# Notebook: a three-stranded minibinder on an oxidoreductase-like protein

## The surface and the starting binder

The surface to be covered lies on an oxidoreductase-like protein from Microbacterium. It is a mixed one: a glycine-rich loop, a largely nonpolar helical patch that includes a tyrosine, a cluster of acidic loop residues, and a stretch rich in proline and alanine. The binder is a 65-residue minibinder whose strands and single helix lie across these regions. Structures and binding outcomes alike were computed by a model, so they are reasoned guesses, not measurements.

Target sequence: MEHTEALRVGIVGAGGIAAPHIEGWLALGAEVSILRRTGTDALAANYGITIIDDLDELIERAEIVDIISPTSTHPEIAHRAFAMGRHVVCEKPLAVTAAAAAEIAQEAADAGLRLFPAHVVRYFEGYQRLHEQLPAVGALLELTFRRTVAAPASAWFYAQDAGGGLIRDLMIHDFDQALWLAGPVIEVAATQDPPAVDGQVQPPVSAHVTLTHANGAISHVQADWFGNDTDLRSQAEIVGTTGSLRFDTANSAGQREGYLPPASAIDPYQAQLADFVDALRSGRPARVTPEDGVAAVRLVDAAYESLAAGRPVLL

Starting binder sequence: MEEKYFKIFVYRDEDGEIQLIASLNEGGKYKFAFRGRVNEKRVQKVIDFAKENKYTLDINELEEL

A model of the two together, with the target as the first chain:
Amino acid sequence: MEHTEALRVGIVGAGGIAAPHIEGWLALGAEVSILRRTGTDALAANYGITIIDDLDELIERAEIVDIISPTSTHPEIAHRAFAMGRHVVCEKPLAVTAAAAAEIAQEAADAGLRLFPAHVVRYFEGYQRLHEQLPAVGALLELTFRRTVAAPASAWFYAQDAGGGLIRDLMIHDFDQALWLAGPVIEVAATQDPPAVDGQVQPPVSAHVTLTHANGAISHVQADWFGNDTDLRSQAEIVGTTGSLRFDTANSAGQREGYLPPASAIDPYQAQLADFVDALRSGRPARVTPEDGVAAVRLVDAAYESLAAGRPVLL
Amino acid sequence: MEEKYFKIFVYRDEDGEIQLIASLNEGGKYKFAFRGRVNEKRVQKVIDFAKENKYTLDINELEEL
């Protein structure tokens, strides 16, 4: 009888996304280790996972390195994992800039290793259903996305050079959706109110970005960082020549207030990781490719260029 | 031998934020239920959800943070 040994995963990062990733890996039967950081003692006690003090030891024990630390740290950790012959799952944004994101993707390709950008919104049931039902709307005309959350507490989220920023950190989810649903973008126009001051985002803040797709469709993307009592809300509307589709977390059965999934829902973090593991084992592409991760960051770069120039940016 | 329980876990993350994680554990496997920054409204929603679905509750350490 053949034994299948547990997949060994090493996690780098202990922020708010750590528990979903840990739970997702454990649900897949993975053997999970985590690099020591503030907060890892509580996570390890709760989940029964191993803390490792040294990054190279963590990587050496792992088959997959799961990078969920702040964005500015992604390139160095990914480079280290690839240099040691390990596959990488990397949280969005893949890197602070498109150039850095492209370098990560190129390094994986050159080493014959897999890179899985964690654009988890593709695995949320509502967004997955929009994608599945898309043919019913005919030719795409207009897409609208809005995402609203409480502004984060940690200062690094507000510093655009440290991998923060409303557009880079939050809006990128809907850039990925626009690319996934409507395809390549040829023009980006951005506004943000209030503007950043000395590179620091000033919540409460909203950003609006218009994406012109190569096929002629227009995406309108809005993101908001509001007060601490703001619940997550995400909305999409897709309008085509023969119909429209809508999704709004406020209107979901059993999730009207935005945090409880339907009882039958598959956890999107688990679904994402399952897709990546299956892609690794079969050799097939995952639903999110390295090129998808780079493209999303390229839209972020273009949006910030548009803000600085006060005009649209052509891609 | 079903080990189904609904665990509420609260902790301070590396960014200094207080996170609420509510997860269904079924025989050592985790299912997503509820995640996000803690507040009293969200804690009550998780408790109500568990009661509606008749899950056993294991409430860890909300007041310790």

In the starting model, the binder's Phe9 lay on the target's helical patch, its Glu14 paired with the target's Arg37, and its Lys45 faced the target's Asp231.

## The first two strands

The first variant altered the binder by Phe9Ser, Glu17Val and Gln19Leu, and its predicted grip on the target was greatly loosened. In the parent sequence, Phe9 packed on the target's Ala42, Leu43, Asn46 and Tyr47. Glu17 packed on Ala153 and hydrogen-bonded to its backbone, while Gln19 lay against Gly16. The replacements had no dependable modelled placement, so their contacts could not be compared. Small, polar serine probably could not replace phenylalanine's broad nonpolar surface, but the three mutations were not separated. The parent sequence stayed.

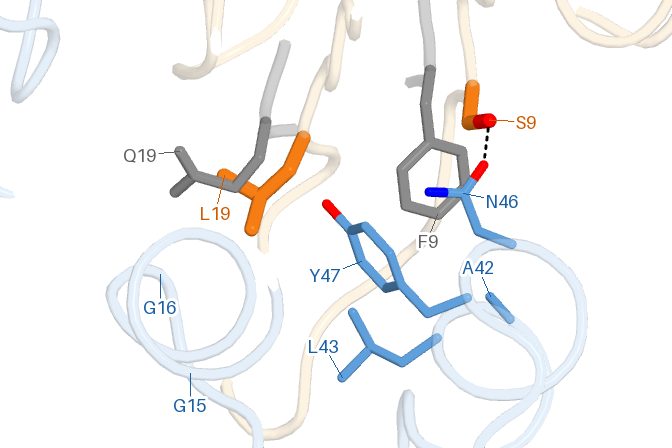
Phe9Ser and Gln19Leu near the target's Gly16, Leu43 and Tyr47, with old side chains gray, new ones orange and target residues blue. These views use one predicted model apiece and draw its polar contacts as dashes; the text counts only contacts that most of the models share.

Next came Tyr11Val, Glu17Ala and Arg42Met; this variant was predicted to bind the target more loosely. Tyr11 had packed on the target's Leu43 and hydrogen-bonded to the backbone of Gly15, and Glu17 had held its place at Ala153. Arg42, on the helix, only grazed Thr230 and Asp231. The new side chains could not be placed reliably. Valine and alanine cannot form the side-chain hydrogen bonds they replaced, which may have contributed. The parent sequence was kept.

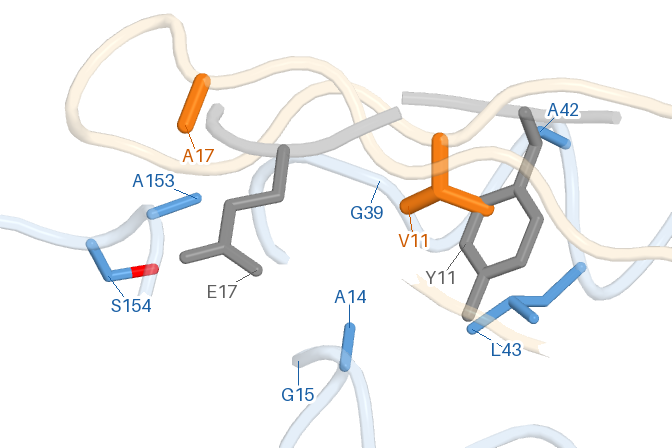
Tyr11Val and Glu17Ala beside the target's Gly15, Leu43 and Ala153.

The target was then modelled with the Phe9Leu, Asp15Gly and Glu17Met variant, which was expected to associate far less readily than the parent sequence. Phe9 again gave up its place on the helical patch. Asp15 had packed on the target's Ser154 and hydrogen-bonded to Trp156, and glycine has no side chain to do either. No trustworthy pose emerged for the new residues. Leucine is nonpolar but not aromatic, so nonpolar character alone may not suffice at position 9, although its companions blur that reading. Nothing was carried forward.

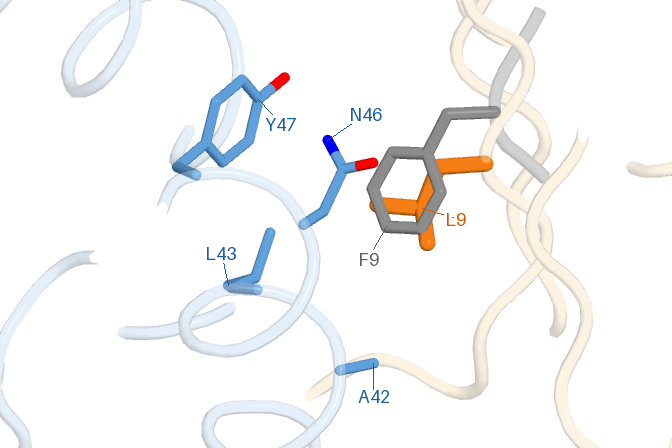
Phe9Leu facing the target's Ala42, Leu43, Asn46 and Tyr47.

The Asp13Ala mutation, made alone, was predicted to spare affinity for the target. Asp13 had packed on the target's Gly15 and hydrogen-bonded to the backbone of Gly16; Ala13 kept the packing and lost the hydrogen bond. Nearby, Glu14 lost its contacts with Gly15, and Asp15 lost its hydrogen bond to Trp156. Because the outcome barely moved, the Asp13 side chain seems dispensable in this model. With no gain, the parent sequence still carried Asp13.

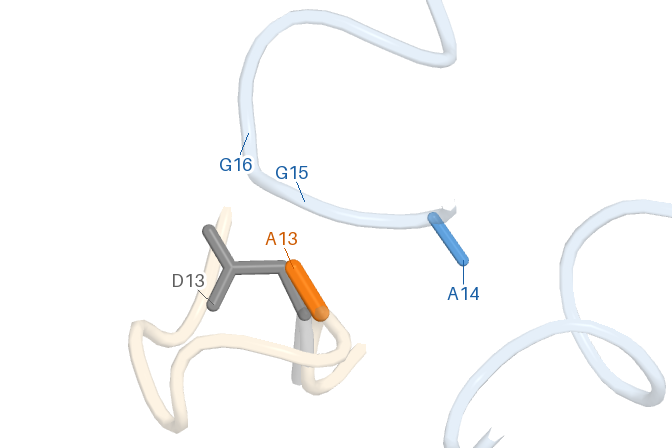
Asp13Ala beside the target's Ala14, Gly15 and Gly16.

## The third strand, the helix and the loop

The binder was altered by Phe32Asn, Lys41Arg and Lys45Arg, and its predicted grip on the target was thereby tightened. Phe32 had packed on the target's Pro261 and Asp267, whereas Asn32 made only light contacts there and at Glu23 and Tyr259. Arg41 formed salt bridges with Asp231 and Glu257 and a hydrogen bond to the backbone of Asp229, where Lys41 had only brushed Asp231. Arg45 exchanged its predecessor's salt bridge with Asp231 for packing on Glu257. Elsewhere, the binder's Lys31 gained hydrogen bonds to the backbones of Ala263 and Ala265. Positive Arg41 among acidic residues is a plausible source of the gain, though the mutations were not isolated. All three entered the parent sequence.

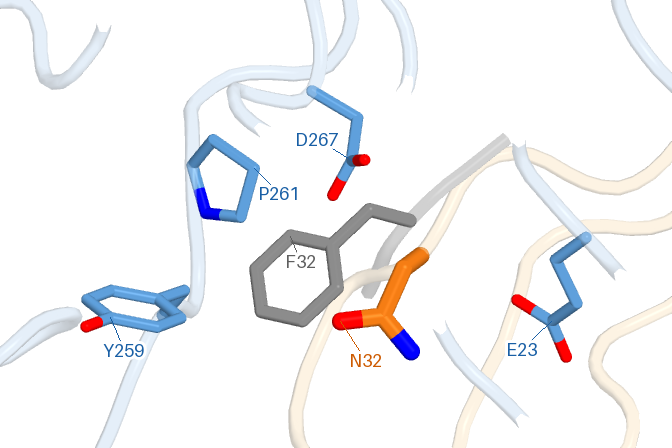
Phe32Asn near the target's Glu23, Tyr259, Pro261 and Asp267.

As for Glu14Leu, Asn32Val and Arg41Lys, this variant was predicted to bind the target much more loosely. Glu14 had formed a salt bridge with the target's Arg37, hydrogen bonds at Ala14, and packing on Ala14, Gly15, Arg37 and Thr38. Neither it nor the other two positions had a reliable new placement. Leucine carries no charge to answer Arg37, a likely part of the loss. The parent sequence kept Glu14, Asn32 and Arg41.

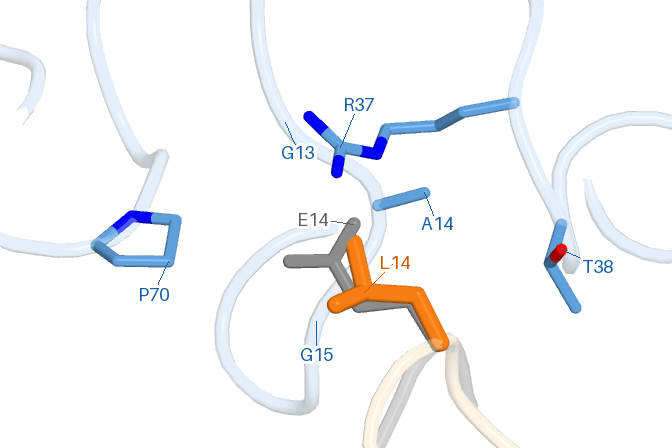
Glu14Leu among the target's Ala14, Gly15, Arg37 and Thr38.

A variant with Asp13Ser, Glu14Val and Asn32Arg followed, and it was modelled as associating with the target far less readily than the parent sequence. Position 14 again exchanged an acidic side chain for a nonpolar one opposite the target's Arg37, and losing that charge pairing may have weighed most. Asp13Ser is harder to blame, since Ala13 had been tolerated on its own. The new poses were too uncertain to settle the matter, and the parent sequence did not change.

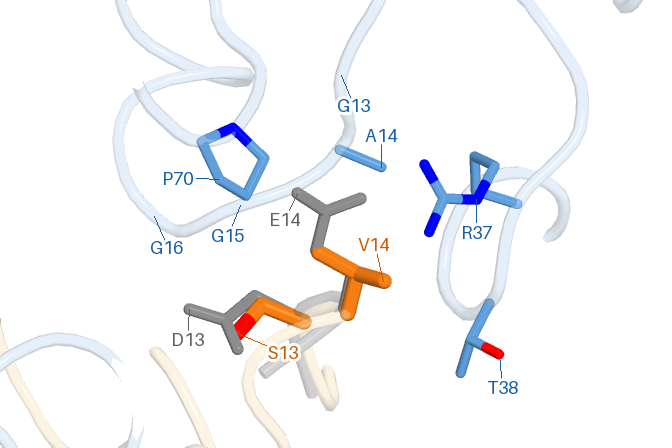
Glu14Val and Asp13Ser near the target's Gly15, Gly16 and Arg37.

The Asp15Val, Glu17Lys and Tyr55Phe mutations together were predicted to compromise affinity severely. Asp15 had hydrogen-bonded to the target's Trp156 and packed on Ser154; Glu17 had hydrogen-bonded to the backbone of Ala153; Tyr55 had merely grazed Ala263. None of the replacements could be placed with confidence. Valine cannot hydrogen-bond through its side chain, which probably hurt at position 15, but the separate shares are unknown. The parent sequence remained in use.

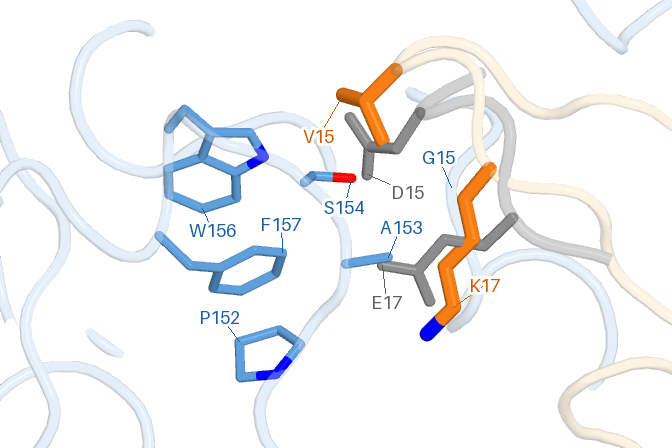
Asp15Val and Glu17Lys near the target's Ala153, Ser154 and Trp156.

## Position 34 and the helical patch

The binder was altered by Phe34His alone, and its grip on the target was predicted to loosen. Phe34 had packed on the target's Glu257, Gly258 and Leu260, while His34 kept no steady contact with the target. Tyr30 also lost its packing on Glu23, and Arg41 its salt bridge with Glu257. Histidine is more polar than phenylalanine and was probably a poorer match for Leu260 in this setting. Phe34 stayed in the parent sequence.

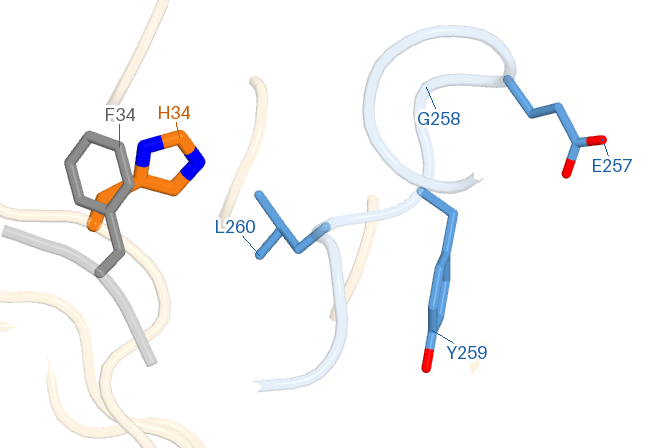
Phe34His beside the target's Glu257, Gly258, Tyr259 and Leu260.

With Phe9His, Asp15His and Glu17Asp, the variant was predicted to bind the target much more loosely. His9 packed only on the target's Asn46, giving up Ala42, Leu43 and Tyr47. His15 packed on Pro70 and Trp156 but lost the hydrogen bond to Trp156, and Asp17 touched Ala153 and Ser154 only lightly. Lys7, Tyr11 and Ser23 each lost a hydrogen bond, while a few small packing contacts appeared elsewhere. Polar histidine probably suited the nonpolar part of the helical patch less well than phenylalanine. The parent sequence was retained.

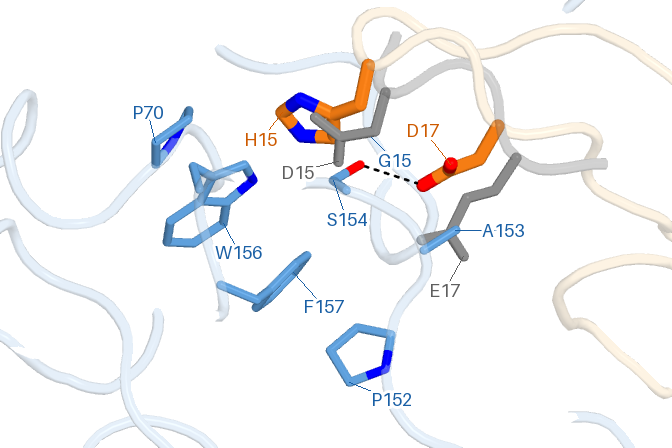
Asp15His and Glu17Asp near the target's Pro70, Ala153, Ser154 and Trp156.

The next complex carried Glu17Gln, Ser23Arg and Phe49His, and this variant was expected to associate far less readily than the parent sequence. Gln17 packed on the target's Pro152 and Ala153 but lost the hydrogen bond to the backbone of Ala153. Arg23 replaced a hydrogen bond to Glu23 with one to the backbone of Asn46, and His49 merely grazed Arg256. Phe9, though unmutated, lost its packing on Leu43 and Tyr47, which may explain part of the decline. None of the three was adopted.

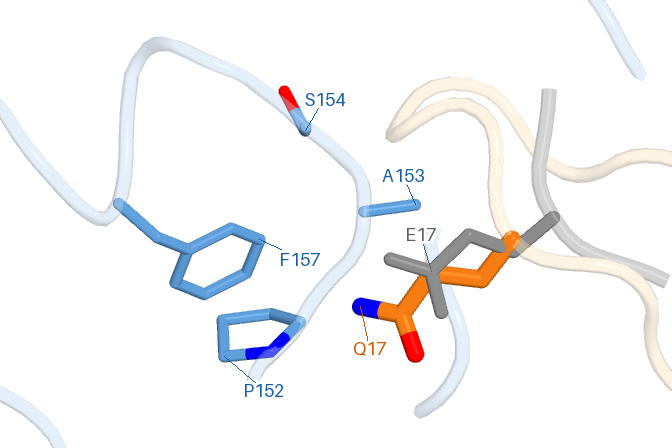
Glu17Gln near the target's Pro152, Ala153 and Ser154.

The Phe9His, Arg41Tyr and Arg42Lys mutations were together predicted to compromise affinity by a wide margin. Arg41 had met the target's Asp231 and Glu257, and Arg42 had formed a salt bridge with Asp231 and a hydrogen bond to the backbone of Thr230. The new contacts could not be read reliably. Tyrosine brings no positive charge to this acidic region, a probable handicap alongside the loss of Phe9. The parent sequence held.

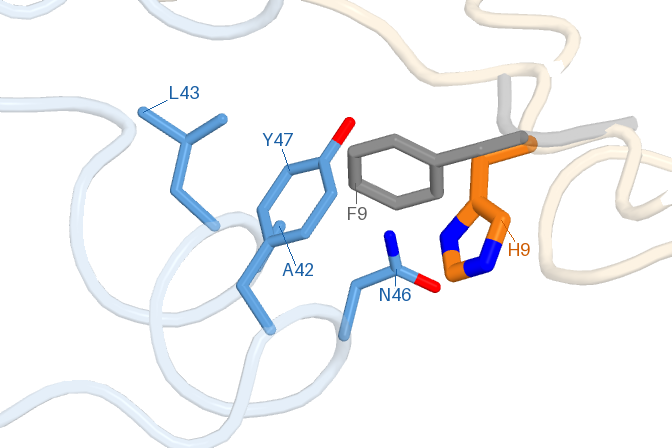
Phe9His, laid onto the earlier design's pose, near the target's Ala42, Leu43, Asn46 and Tyr47.

The binder was next altered by Glu14Leu, Ser23Met and Tyr30His, and its predicted grip on the target was strongly loosened. Glu14 again lost its charge opposite the target's Arg37. Ser23 had hydrogen-bonded to Glu23, and Tyr30 had packed on Glu23 and Tyr47. No dependable pose showed what replaced these contacts. The missing charge at position 14 is a likely contributor, not a proven one. The parent sequence was left alone.

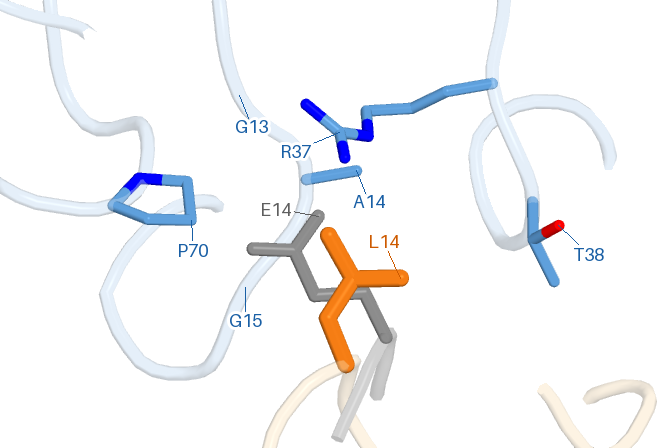
Glu14Leu near the target's Gly13, Ala14, Arg37 and Thr38.

## From the end of strand three back to the helix

Arg37Tyr was made alone, and the variant was predicted to bind the target more tightly. The binder's Arg37 had hydrogen-bonded to the backbone of the target's Ala151; Tyr37 packed on Pro152 instead. An aromatic ring against proline is a favorable pairing in general, and probably outweighed the lost hydrogen bond. Tyr37 joined the parent sequence.

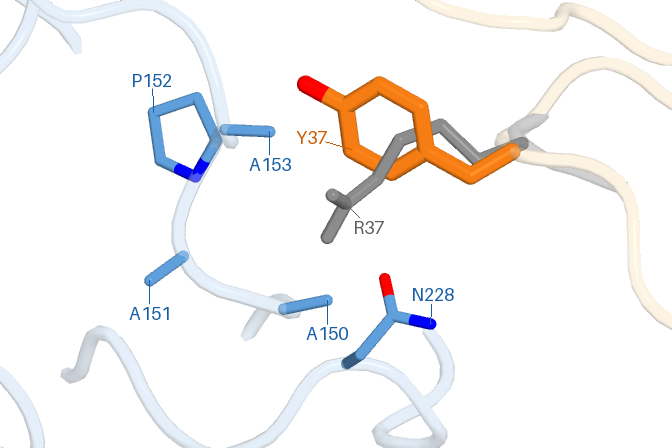
Arg37Tyr near the target's Ala151, Pro152 and Ala153.

The target was then paired with the Glu17Asp, Val46Ala and Phe49Tyr variant, which was modelled as associating more readily than the parent sequence. Asp17 touched the target's Ala153 and Ser154 only lightly, where Glu17 had packed and hydrogen-bonded. Position 46 had no steady contact before or after. Tyr49 packed on Leu260 instead of Arg256, and Ile21 gained packing on Pro20 and Glu23. Tyr49's nonpolar contact may have helped, but the contacts do not fully explain the gain. All three mutations were carried forward.

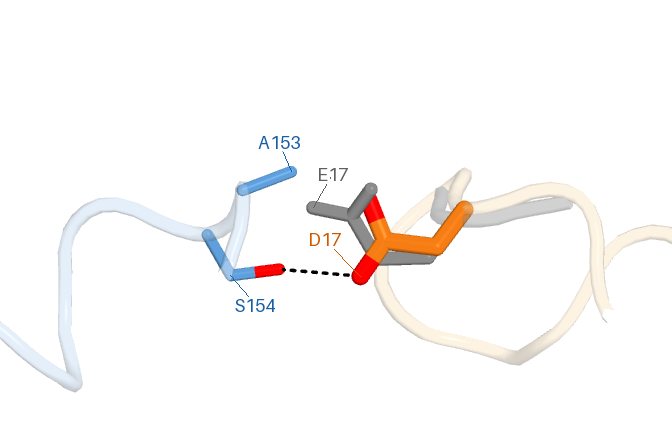
Glu17Asp beside the target's Ala153 and Ser154.

The Tyr30Trp, Ala33Leu and Phe34His mutations were together predicted to boost affinity for the target. Trp30 kept its predecessor's packing on the target's Glu23, Leu26 and Tyr47. Leu33 packed on Pro261 instead of Leu260, and His34 retained Leu260 but lost Tyr259. Phe6 gained contact with Leu260, and Tyr11 regained its hydrogen bond to the backbone of Gly15. Tryptophan's larger aromatic surface may have helped, though no single mutation can be credited. All three were kept.

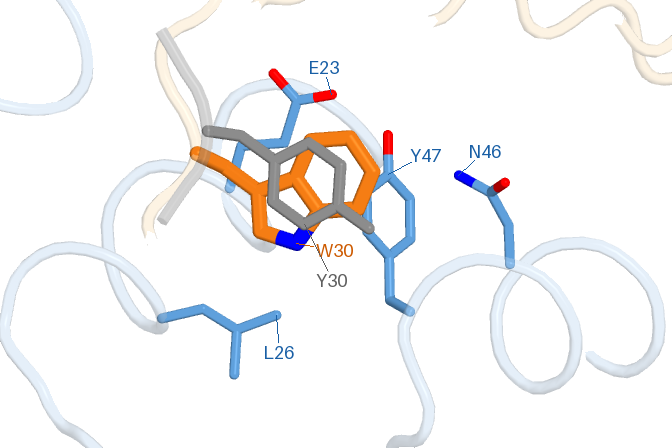
Tyr30Trp near the target's Glu23, Leu26, Asn46 and Tyr47.

## The finished complex

This last variant was the overall best, with predicted binding far stronger than the starting design's and a confidently modelled interface.

Final binder sequence: MEEKYFKIFVYRDEDGDIQLIASLNEGGKWKNLHRGYVNERRVQRAIDYAKENKYTLDINELEEL

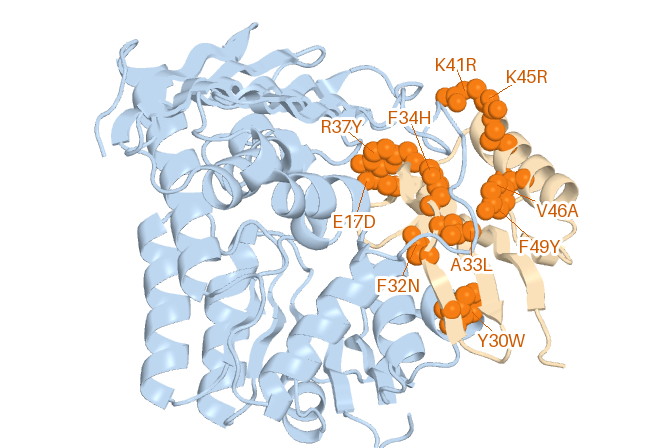
The whole final complex, with the target pale blue, the binder pale orange and the side chains that differ from the start shown as orange spheres.

## What this target wants from a binder

The predictions favor an aromatic, nonpolar side chain at binder position 9, against the target's Ala42, Leu43, Asn46 and Tyr47. Serine, leucine and histidine there all appeared in much weaker variants, though always with other mutations. Position 30 also seems to suit a large aromatic, near Glu23, Leu26 and Tyr47.

Acidic Glu14 is favored opposite the target's Arg37; leucine and valine are best avoided. Asp15 appears worth keeping beside Ser154 and Trp156, since glycine, valine and histidine all came in losing groups. Asp13 looks optional, as alanine alone changed little. At position 17, aspartate occurred in both a losing and a winning group, so its own effect remains open.

On the helix, arginines at 41 and 42 suit the acidic region around Asp231, and Tyr49 offers contact with Leu260 and Pro261. Tyr37 is the clearest single gain, resting on Pro152. Position 34 calls for caution: histidine weakened predicted binding alone, yet belonged to the final improving trio. There, the surrounding sequence seems to matter as much as the residue itself.